How do you grip a protein surface that is greasy in one place and polar in the next? That was the problem posed by our target, a YolD-like family protein from Staphylococcus. The site mixed aliphatic and aromatic side chains on helices and loops with strands offering charges and backbone hydrogen bonds.

The target sequence: MVLLNGVPFATIPEQYERLEQYIKDQTKIEKPILSQDQIEDINFRLSEKNSKSQKVEVQYFHDGHILSIYGSITKIDNWENTLYIKSHQNIISINLSNIYQID

The starting binder, a 92-residue minibinder: MTLIEEMQELHDDMAEFAAANPIEPEMREDIEHYLGKMQKNIDQLTEYERTGGPERKVKIAAIAFLSNAGNALGLLQEFVAEEAAKAEEENQ

The predicted pose of the binder on its target:
């Protein structure tokens, strides 16, 4: 374990894990149903961010929860119905039908 | 400690660690983005607790905090791993 500049890092993953266990077990929700206006807003913002190569905040439904990722769009695959986002060194994929909101 | 207090402690510890370390500007921008979102989630939860906010909105805000915190944690762990690799290279 590396302690940099005298500020402890070692407890941070444990703090997160404790919160995760407590919260996720008790907070599952059903997948939100989006209005047509919400769907159109998502499509507009996704196209706009992609065309301008702007970083995007994507909120999406996964296994009972709304999660968030901030990153750059690397690909939108309409055939696979999938959005690919790069966050630093990782690329994640999100099914377009699971997108809740684009910011 | 309450749930909100634990969330605030996690946010503050991450912010302190990030401020004390030589994180690259691009990575720092992303970490600070998530820290800002975590603080917004905490503020929302605090307001809901005070006003009796709907259970569904409380759950959504709590999960948003976890998602933002998990992303920030991933970036901080990446920084730590990079620094550990640099230290090992210097010892060769």
């Amino acid at each position: 374990m590396v302690l940099l500049n005298g500020v402890p890092f070692a407890t941070i993953p444990e703090q997160y894990e404790r919160l995760e266990q407590y919260i996720k077990d008790q907070t599952k929700i059903e997948k939100p149903i989006l209005s047509q206006d919400q769907i159109e807003d998502i499509n507009f913002r996704l196209s706009e961010k992609n065309s301008k190569s702007q970083k995007v905040e994507v909120q999406y439904f996964h296994d009972g929860h709304i999660l968030s990722i901030y990153g750059s769009i690397t690909k939108i695959d309409n055939w696979e119905n999938t959005l690919y986002i790069k966050s630093h060194q990782n690329i994640i994929s999100i099914n377009l039908s699971n997108i809740y909101q684009i910011d | 400690m309450t749930l909100i207090e634990e969330m605030q402690e996690l946010h503050d510890d991450m912010a302190e660690f990030a401020a004390a370390n030589p994180i690259e500007p691009e990575m720092r921008e992303d970490i600070e983005h998530y820290l800002g979102k975590m603080q917004k989630n905490i503020d929302q939860l605090t307001e809901y607790e005070r006003t009796g906010g709907p259970e569904r909105k409380v759950k959504i805000a709590a999960i948003a905090f976890l998602s933002n915190a998990g992303n920030a944690l991933g970036l901080l762990q990446e920084f730590v791993a990079e620094e550990a690799a640099k230290a090992e290279e210097e010892n060769q």

The binder's first helix lay along the target's Val7, Ile12 and Leu19, its second met the target's Lys55, Glu57 and Tyr70, and its third stretched across the site. Every structure and outcome here was computed, and none has experimental support. Each step made one substitution in the best design so far and was compared with that design.

## Step 1: Leu10 to Phe

For Leu10 to Phe, predicted binding was lower, so leucine stayed. Both side chains, in helix 1, packed against the target's Ile12, Gln15, Tyr16 and Leu19. But look at the binder's neighbouring residues: Leu3 lost the target's Tyr22, Met7 lost its Leu19, and Ala20 lost a backbone hydrogen bond to its Asn5. The larger ring may have propped the helix away from the surface.

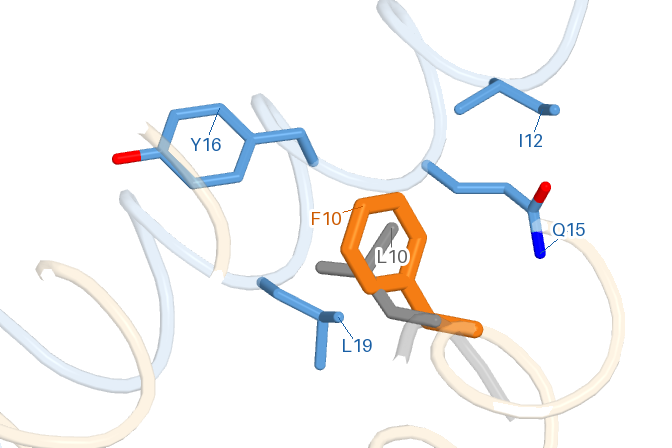
Leu10 to Phe beside the target's Ile12, Gln15, Tyr16 and Leu19, with the old side chain gray, the new one orange and target residues blue. Here and below, any dashes link polar atoms that lie close in one sampled model; the text counts only contacts that most of the models share.

## Step 2: Glu16 to Tyr

As a result of Glu16 to Tyr, predicted affinity was neither gained nor lost, and we kept glutamate. Further along helix 1, either residue rested on the target's Val7. The ring found no additional partner.

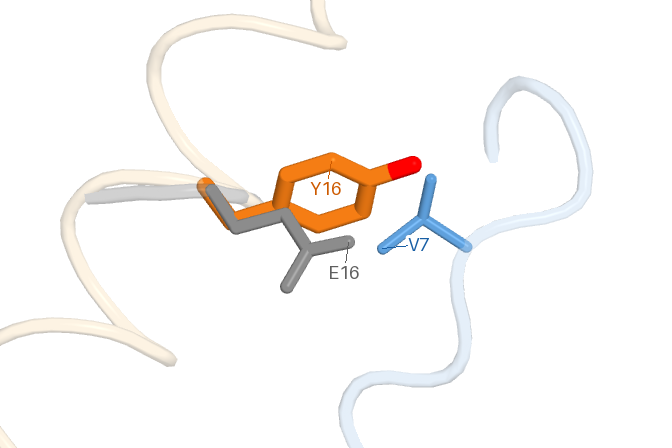
Glu16 to Tyr next to the target's Val7.

## Step 3: Glu78 to Asp

Next came Glu78 to Asp, which maintained predicted affinity and was not adopted. In helix 3, glutamate had packed against the target's His88 and Gln89 and hydrogen-bonded to the latter. The shorter aspartate only grazed that loop. New interactions may have compensated: the binder's Glu82 hydrogen-bonded to the target's His88, and its Glu29 paired with the target's Lys55.

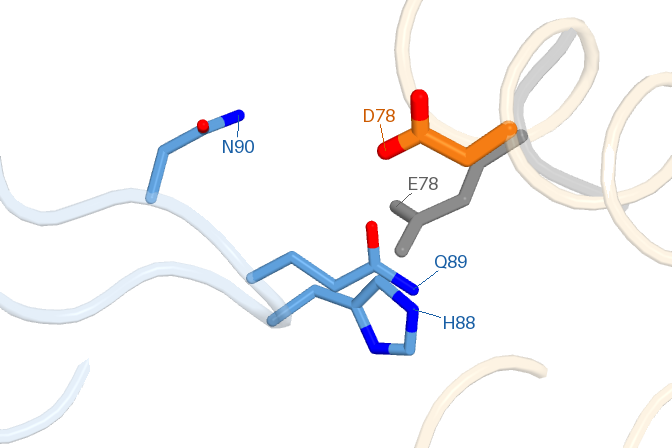
Glu78 to Asp near the target's His88, Gln89 and Asn90.

## Step 4: Phe17 to His

The prediction for Phe17 to His was that binding stayed flat, so phenylalanine remained. From helix 1 it had covered the target's Leu4, Val7 and Phe9, whereas the more polar histidine merely brushed the target's Ile12. The binder's Ala20 and Asn21 lost contacts too. The structures did not explain why this cost so little.

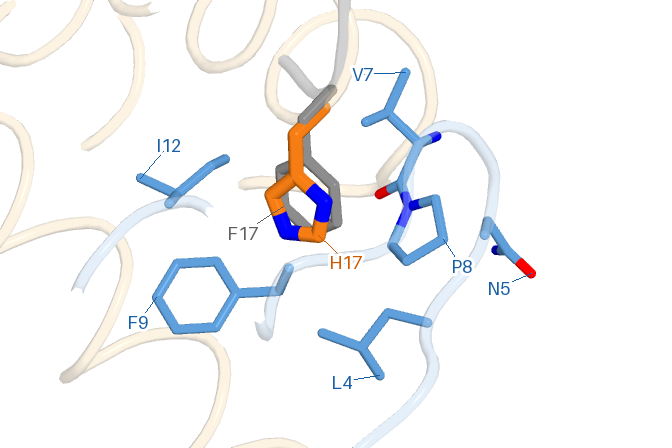
Phe17 to His with the target's Leu4, Asn5, Val7, Phe9 and Ile12.

## Step 5: Asn21 to Arg

For Asn21 to Arg, modelled binding held steady, and the substitution was set aside. In the loop after helix 1, asparagine had touched the target's Leu4 and hydrogen-bonded to its Asn5. Arginine bonded instead to the backbone of the target's Asn5 and Val7, while the binder's Ala20 let go of both. It looked like an even trade.

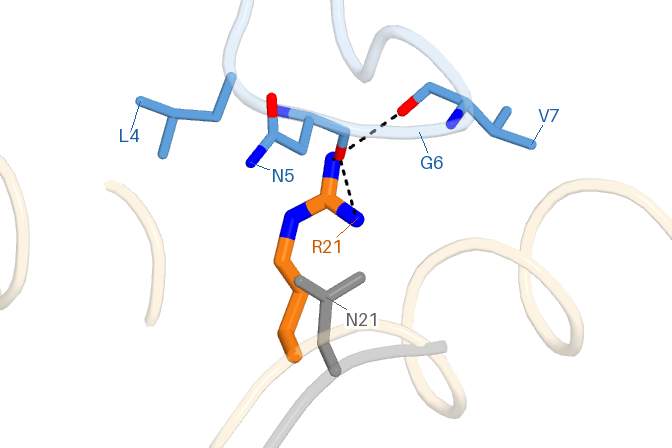
Asn21 to Arg beside the target's Leu4, Asn5, Gly6 and Val7.

## Step 6: His33 to Phe

With His33 to Phe, predicted affinity was gained, and this became the best design so far. Histidine, in helix 2, had hydrogen-bonded to the target's Glu57 and packed against its Tyr70. Phenylalanine gave up the hydrogen bond and packed against both. Meanwhile the binder's Lys37 formed a salt bridge with that glutamate, and its Asp30 settled against the tyrosine. Plausibly the work was better divided, with a nonpolar ring for packing and a lysine for the charge.

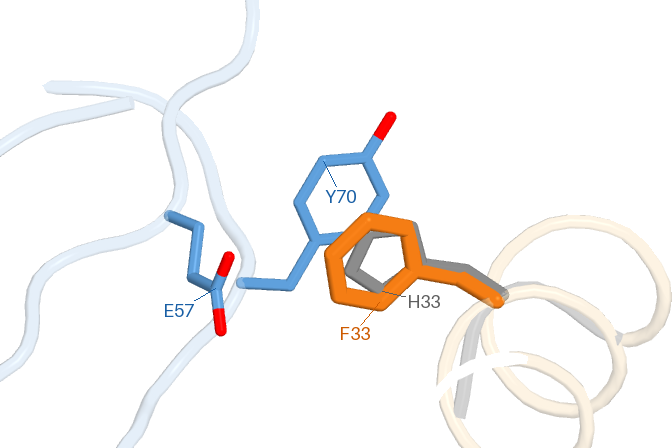
His33 to Phe with the target's Glu57 and Tyr70.

## Step 7: Glu6 to Pro

Then came Glu6 to Pro, which worsened predicted affinity and was dropped. A salt bridge from helix 1 to the target's Arg18 gave way to packing on its Leu19. Contacts shifted further off as well, including the loss of a backbone hydrogen bond from the binder's Leu66 to the target's Tyr16. Proline has no amide hydrogen to offer a helix, so it may have disturbed the binder's seating besides removing a charge.

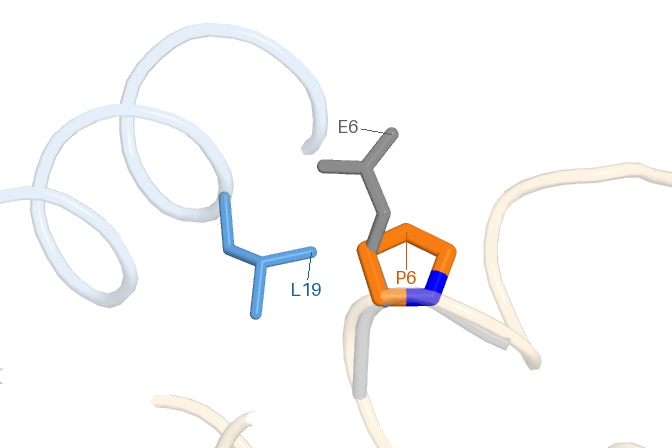
Glu6 to Pro near the target's Leu19, with the old binder laid onto the new pose.

## Step 8: Arg56 to Phe

The call for Arg56 to Phe was that predicted binding went down, so arginine stayed. From helix 3 it had only skimmed the target's Ile29, Glu30 and Pro32, and phenylalanine made no lasting contact at all. Perhaps a rigid ring could not adapt to this loop, though such faint contacts explained little.

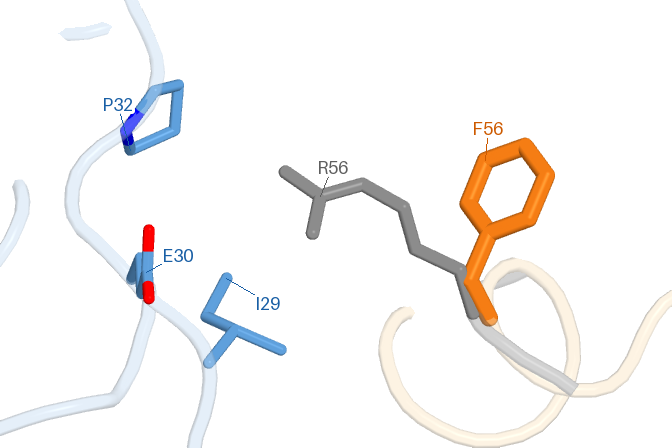
Arg56 to Phe near the target's Ile29, Glu30 and Pro32.

## Step 9: Glu29 to Tyr

For Glu29 to Tyr, computed binding was lower, and glutamate was retained. It had sat in helix 2, just within reach of the target's Lys55 and Tyr70. The new ring packed on that tyrosine, but the binder's Asp30 lost its own contact there. We may simply have exchanged one contact for another while removing a negative charge near a lysine.

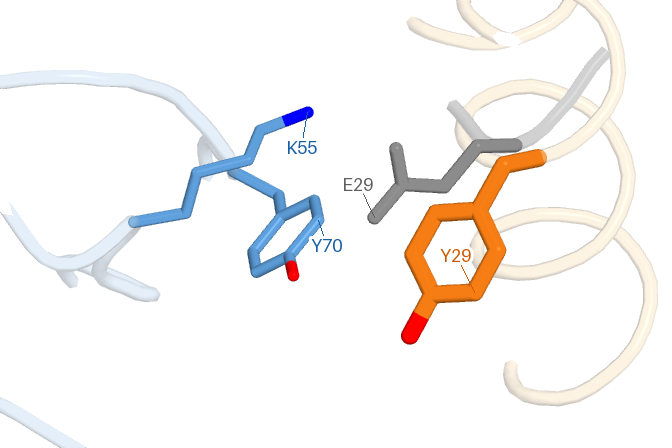
Glu29 to Tyr with the target's Lys55 and Tyr70.

## Step 10: Leu76 to Met

As a result of Leu76 to Met, predicted affinity rose, and methionine was carried forward. Both residues, in helix 3, packed on the target's Phe9, and the binder's Glu78 actually lost its packing on the target's Gln89. So the contacts did not account for the gain. One possibility is that the flexible, sulfur-bearing chain fitted the aromatic ring better than branched leucine did.

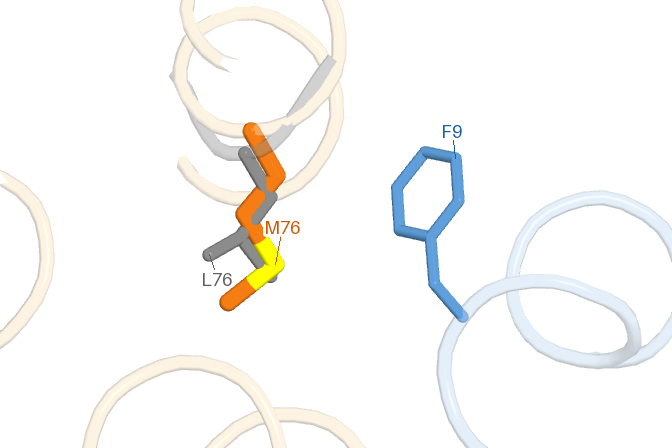
Leu76 to Met against the target's Phe9.

## Step 11: Ala64 to Leu

We moved on to Ala64 to Leu, which improved predicted affinity and joined the best design so far. Alanine, in helix 3, had made no sustained contact. Leucine reached the target's Gln59 and Ile66, both on strands, although the binder's Ile63 slipped off the target's Thr27. The likely benefit was covering nonpolar surface that a methyl group could not reach.

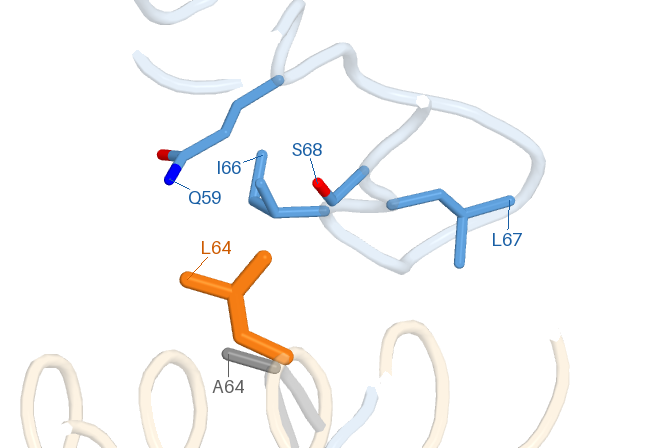
Ala64 to Leu with the target's Gln59, Ile66, Leu67 and Ser68.

## Step 12: Ser67 to Asn

The prediction for Ser67 to Asn was that binding fell sharply, and serine stayed. Yet both residues, in helix 3, packed on the target's Leu67 and hydrogen-bonded to the backbone of its Ser68. Those contacts could not explain so large a loss. My guess is that the bigger amide fitted poorly so close to the strand.

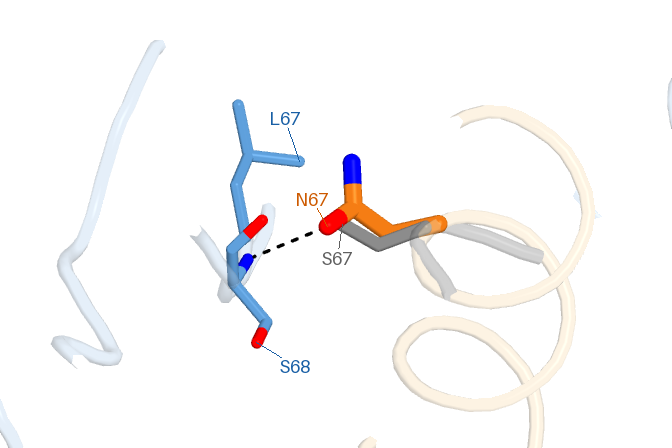
Ser67 to Asn beside the target's Leu67 and Ser68.

## Step 13: Met27 to Leu

For Met27 to Leu, predicted binding was steady, so we kept methionine. Either side chain packed from helix 2 onto the target's His88, suggesting that this spot accepted both nonpolar shapes. Elsewhere, the binder's Ile63 met the target's Ile66 and its Asn68 hydrogen-bonded to the target's Ser68, to no evident advantage.

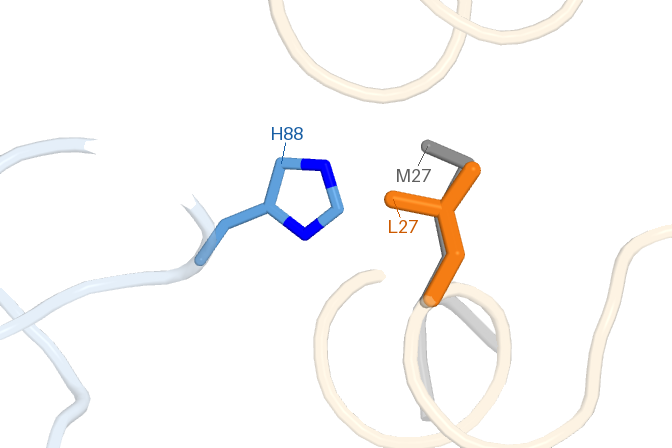
Met27 to Leu against the target's His88.

## Step 14: Ala81 to Glu

With Ala81 to Glu, affinity was predicted to be neither gained nor lost, and alanine remained. Neither residue at this helix 3 position held on to the target, so the added charge presumably met only solvent.

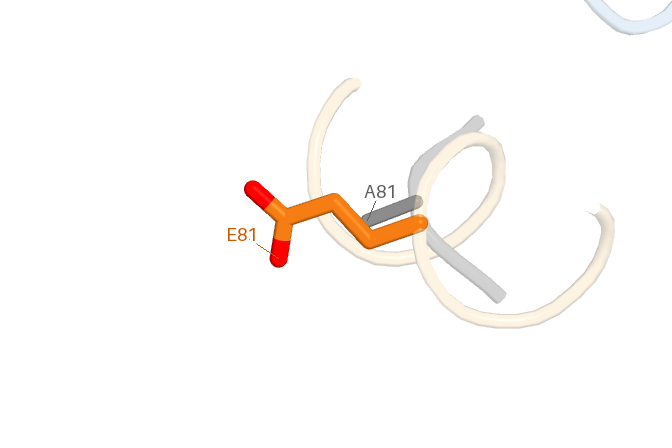
Ala81 to Glu, with no target residue close enough to draw.

## Step 15: Arg56 to Leu

Back in helix 3 at position 56, Arg56 to Leu maintained predicted affinity and was not taken up. Leucine packed on the target's Ile29, where arginine had only glanced off the loop. Recall that phenylalanine had been predicted to weaken binding here. Losing the charge was therefore unlikely to be the whole reason, and shape may have mattered more.

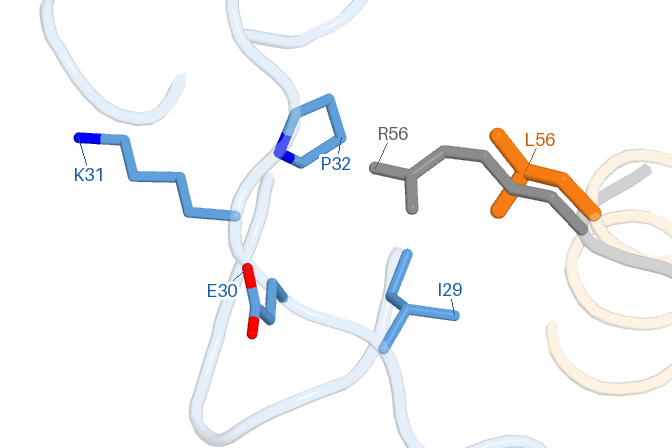
Arg56 to Leu near the target's Ile29, Glu30, Lys31 and Pro32.

## Step 16: Ile63 to Ser

The call for Ile63 to Ser was that predicted binding went up, and serine was carried forward. By now this helix 3 isoleucine packed only on the target's His65. Serine kept that contact and added a hydrogen bond to the target's Thr27.

Other binder residues gained too: Arg56 packed on the target's Pro32, Ile60 reached its Tyr100, and Glu6 regained the salt bridge to its Arg18, though Leu66 lost packing on its Tyr16. A small hydroxyl probably suited these polar neighbours and let the helix settle.

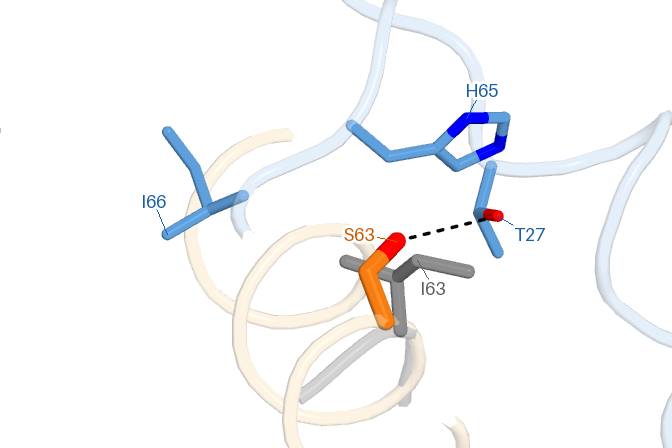
Ile63 to Ser with the target's Thr27, His65 and Ile66.

## Step 17: Met7 to Ile

For Met7 to Ile, modelled binding was unchanged, and methionine stayed. From helix 1 it had spanned the target's Leu19 and Ile23, while the shorter isoleucine reached only Leu19. The binder's Glu6 also lost its salt bridge to the target's Arg18, which hinted that the proline at position 6 had done more than break that pair.

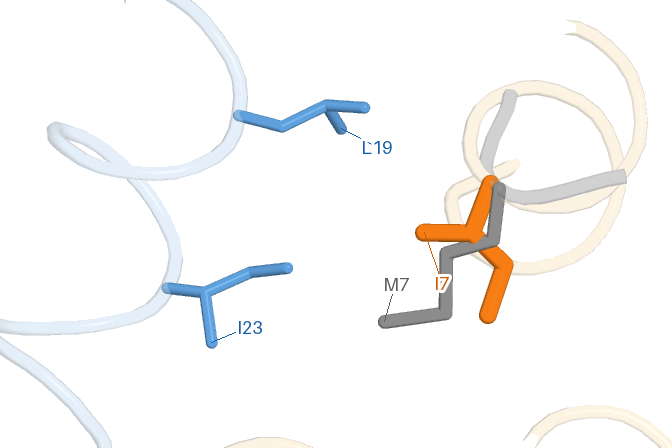
Met7 to Ile beside the target's Leu19 and Ile23.

## The design and its interface

The best design overall came from step 16 and carried His33 to Phe, Leu76 to Met, Ala64 to Leu and Ile63 to Ser. Its predicted binding was far better than the starting design's, and its interface was modelled with confidence.

Its sequence: MTLIEEMQELHDDMAEFAAANPIEPEMREDIEFYLGKMQKNIDQLTEYERTGGPERKVKIAASLFLSNAGNALGLMQEFVAEEAAKAEEENQ

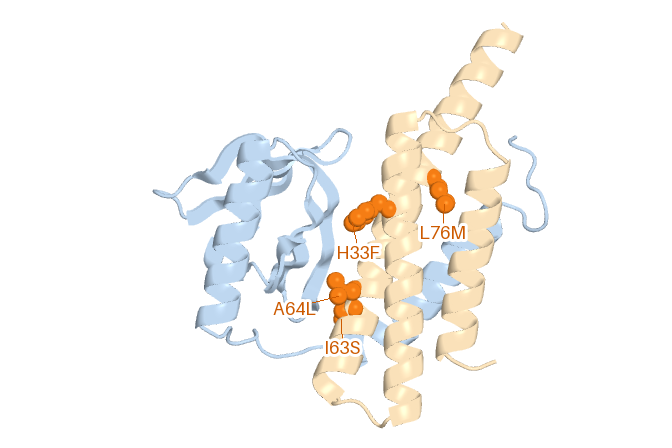
The whole final complex, with the target pale blue, the binder pale orange and the side chains that differ from the start as orange spheres.

So what did this target want? Along its helical face, the predictions favored aliphatic side chains: the binder's Met7, Leu10 and Leu66 all packed around the target's Leu19, and leucine did better than a ring at position 10. Against the target's Phe9, they favored methionine at binder position 76.

Along the target's strands, they favored a particular pattern in helix 3: a small hydroxyl at binder position 63, leucine at 64 to cover the target's Ile66, and serine at 67 to bond with its backbone. In helix 2, they favored phenylalanine at 33 against the target's Tyr70, flanked by the binder's Glu29 and Asp30 for the target's Lys55, and the binder's Lys37 for the target's Glu57.

Binder positions 7, 16, 17, 21, 27, 78 and 81 tolerated the substitutions tried. The predictions argued against proline at 6, aromatic rings at 10, 29 and 56, and above all asparagine in place of the binder's Ser67.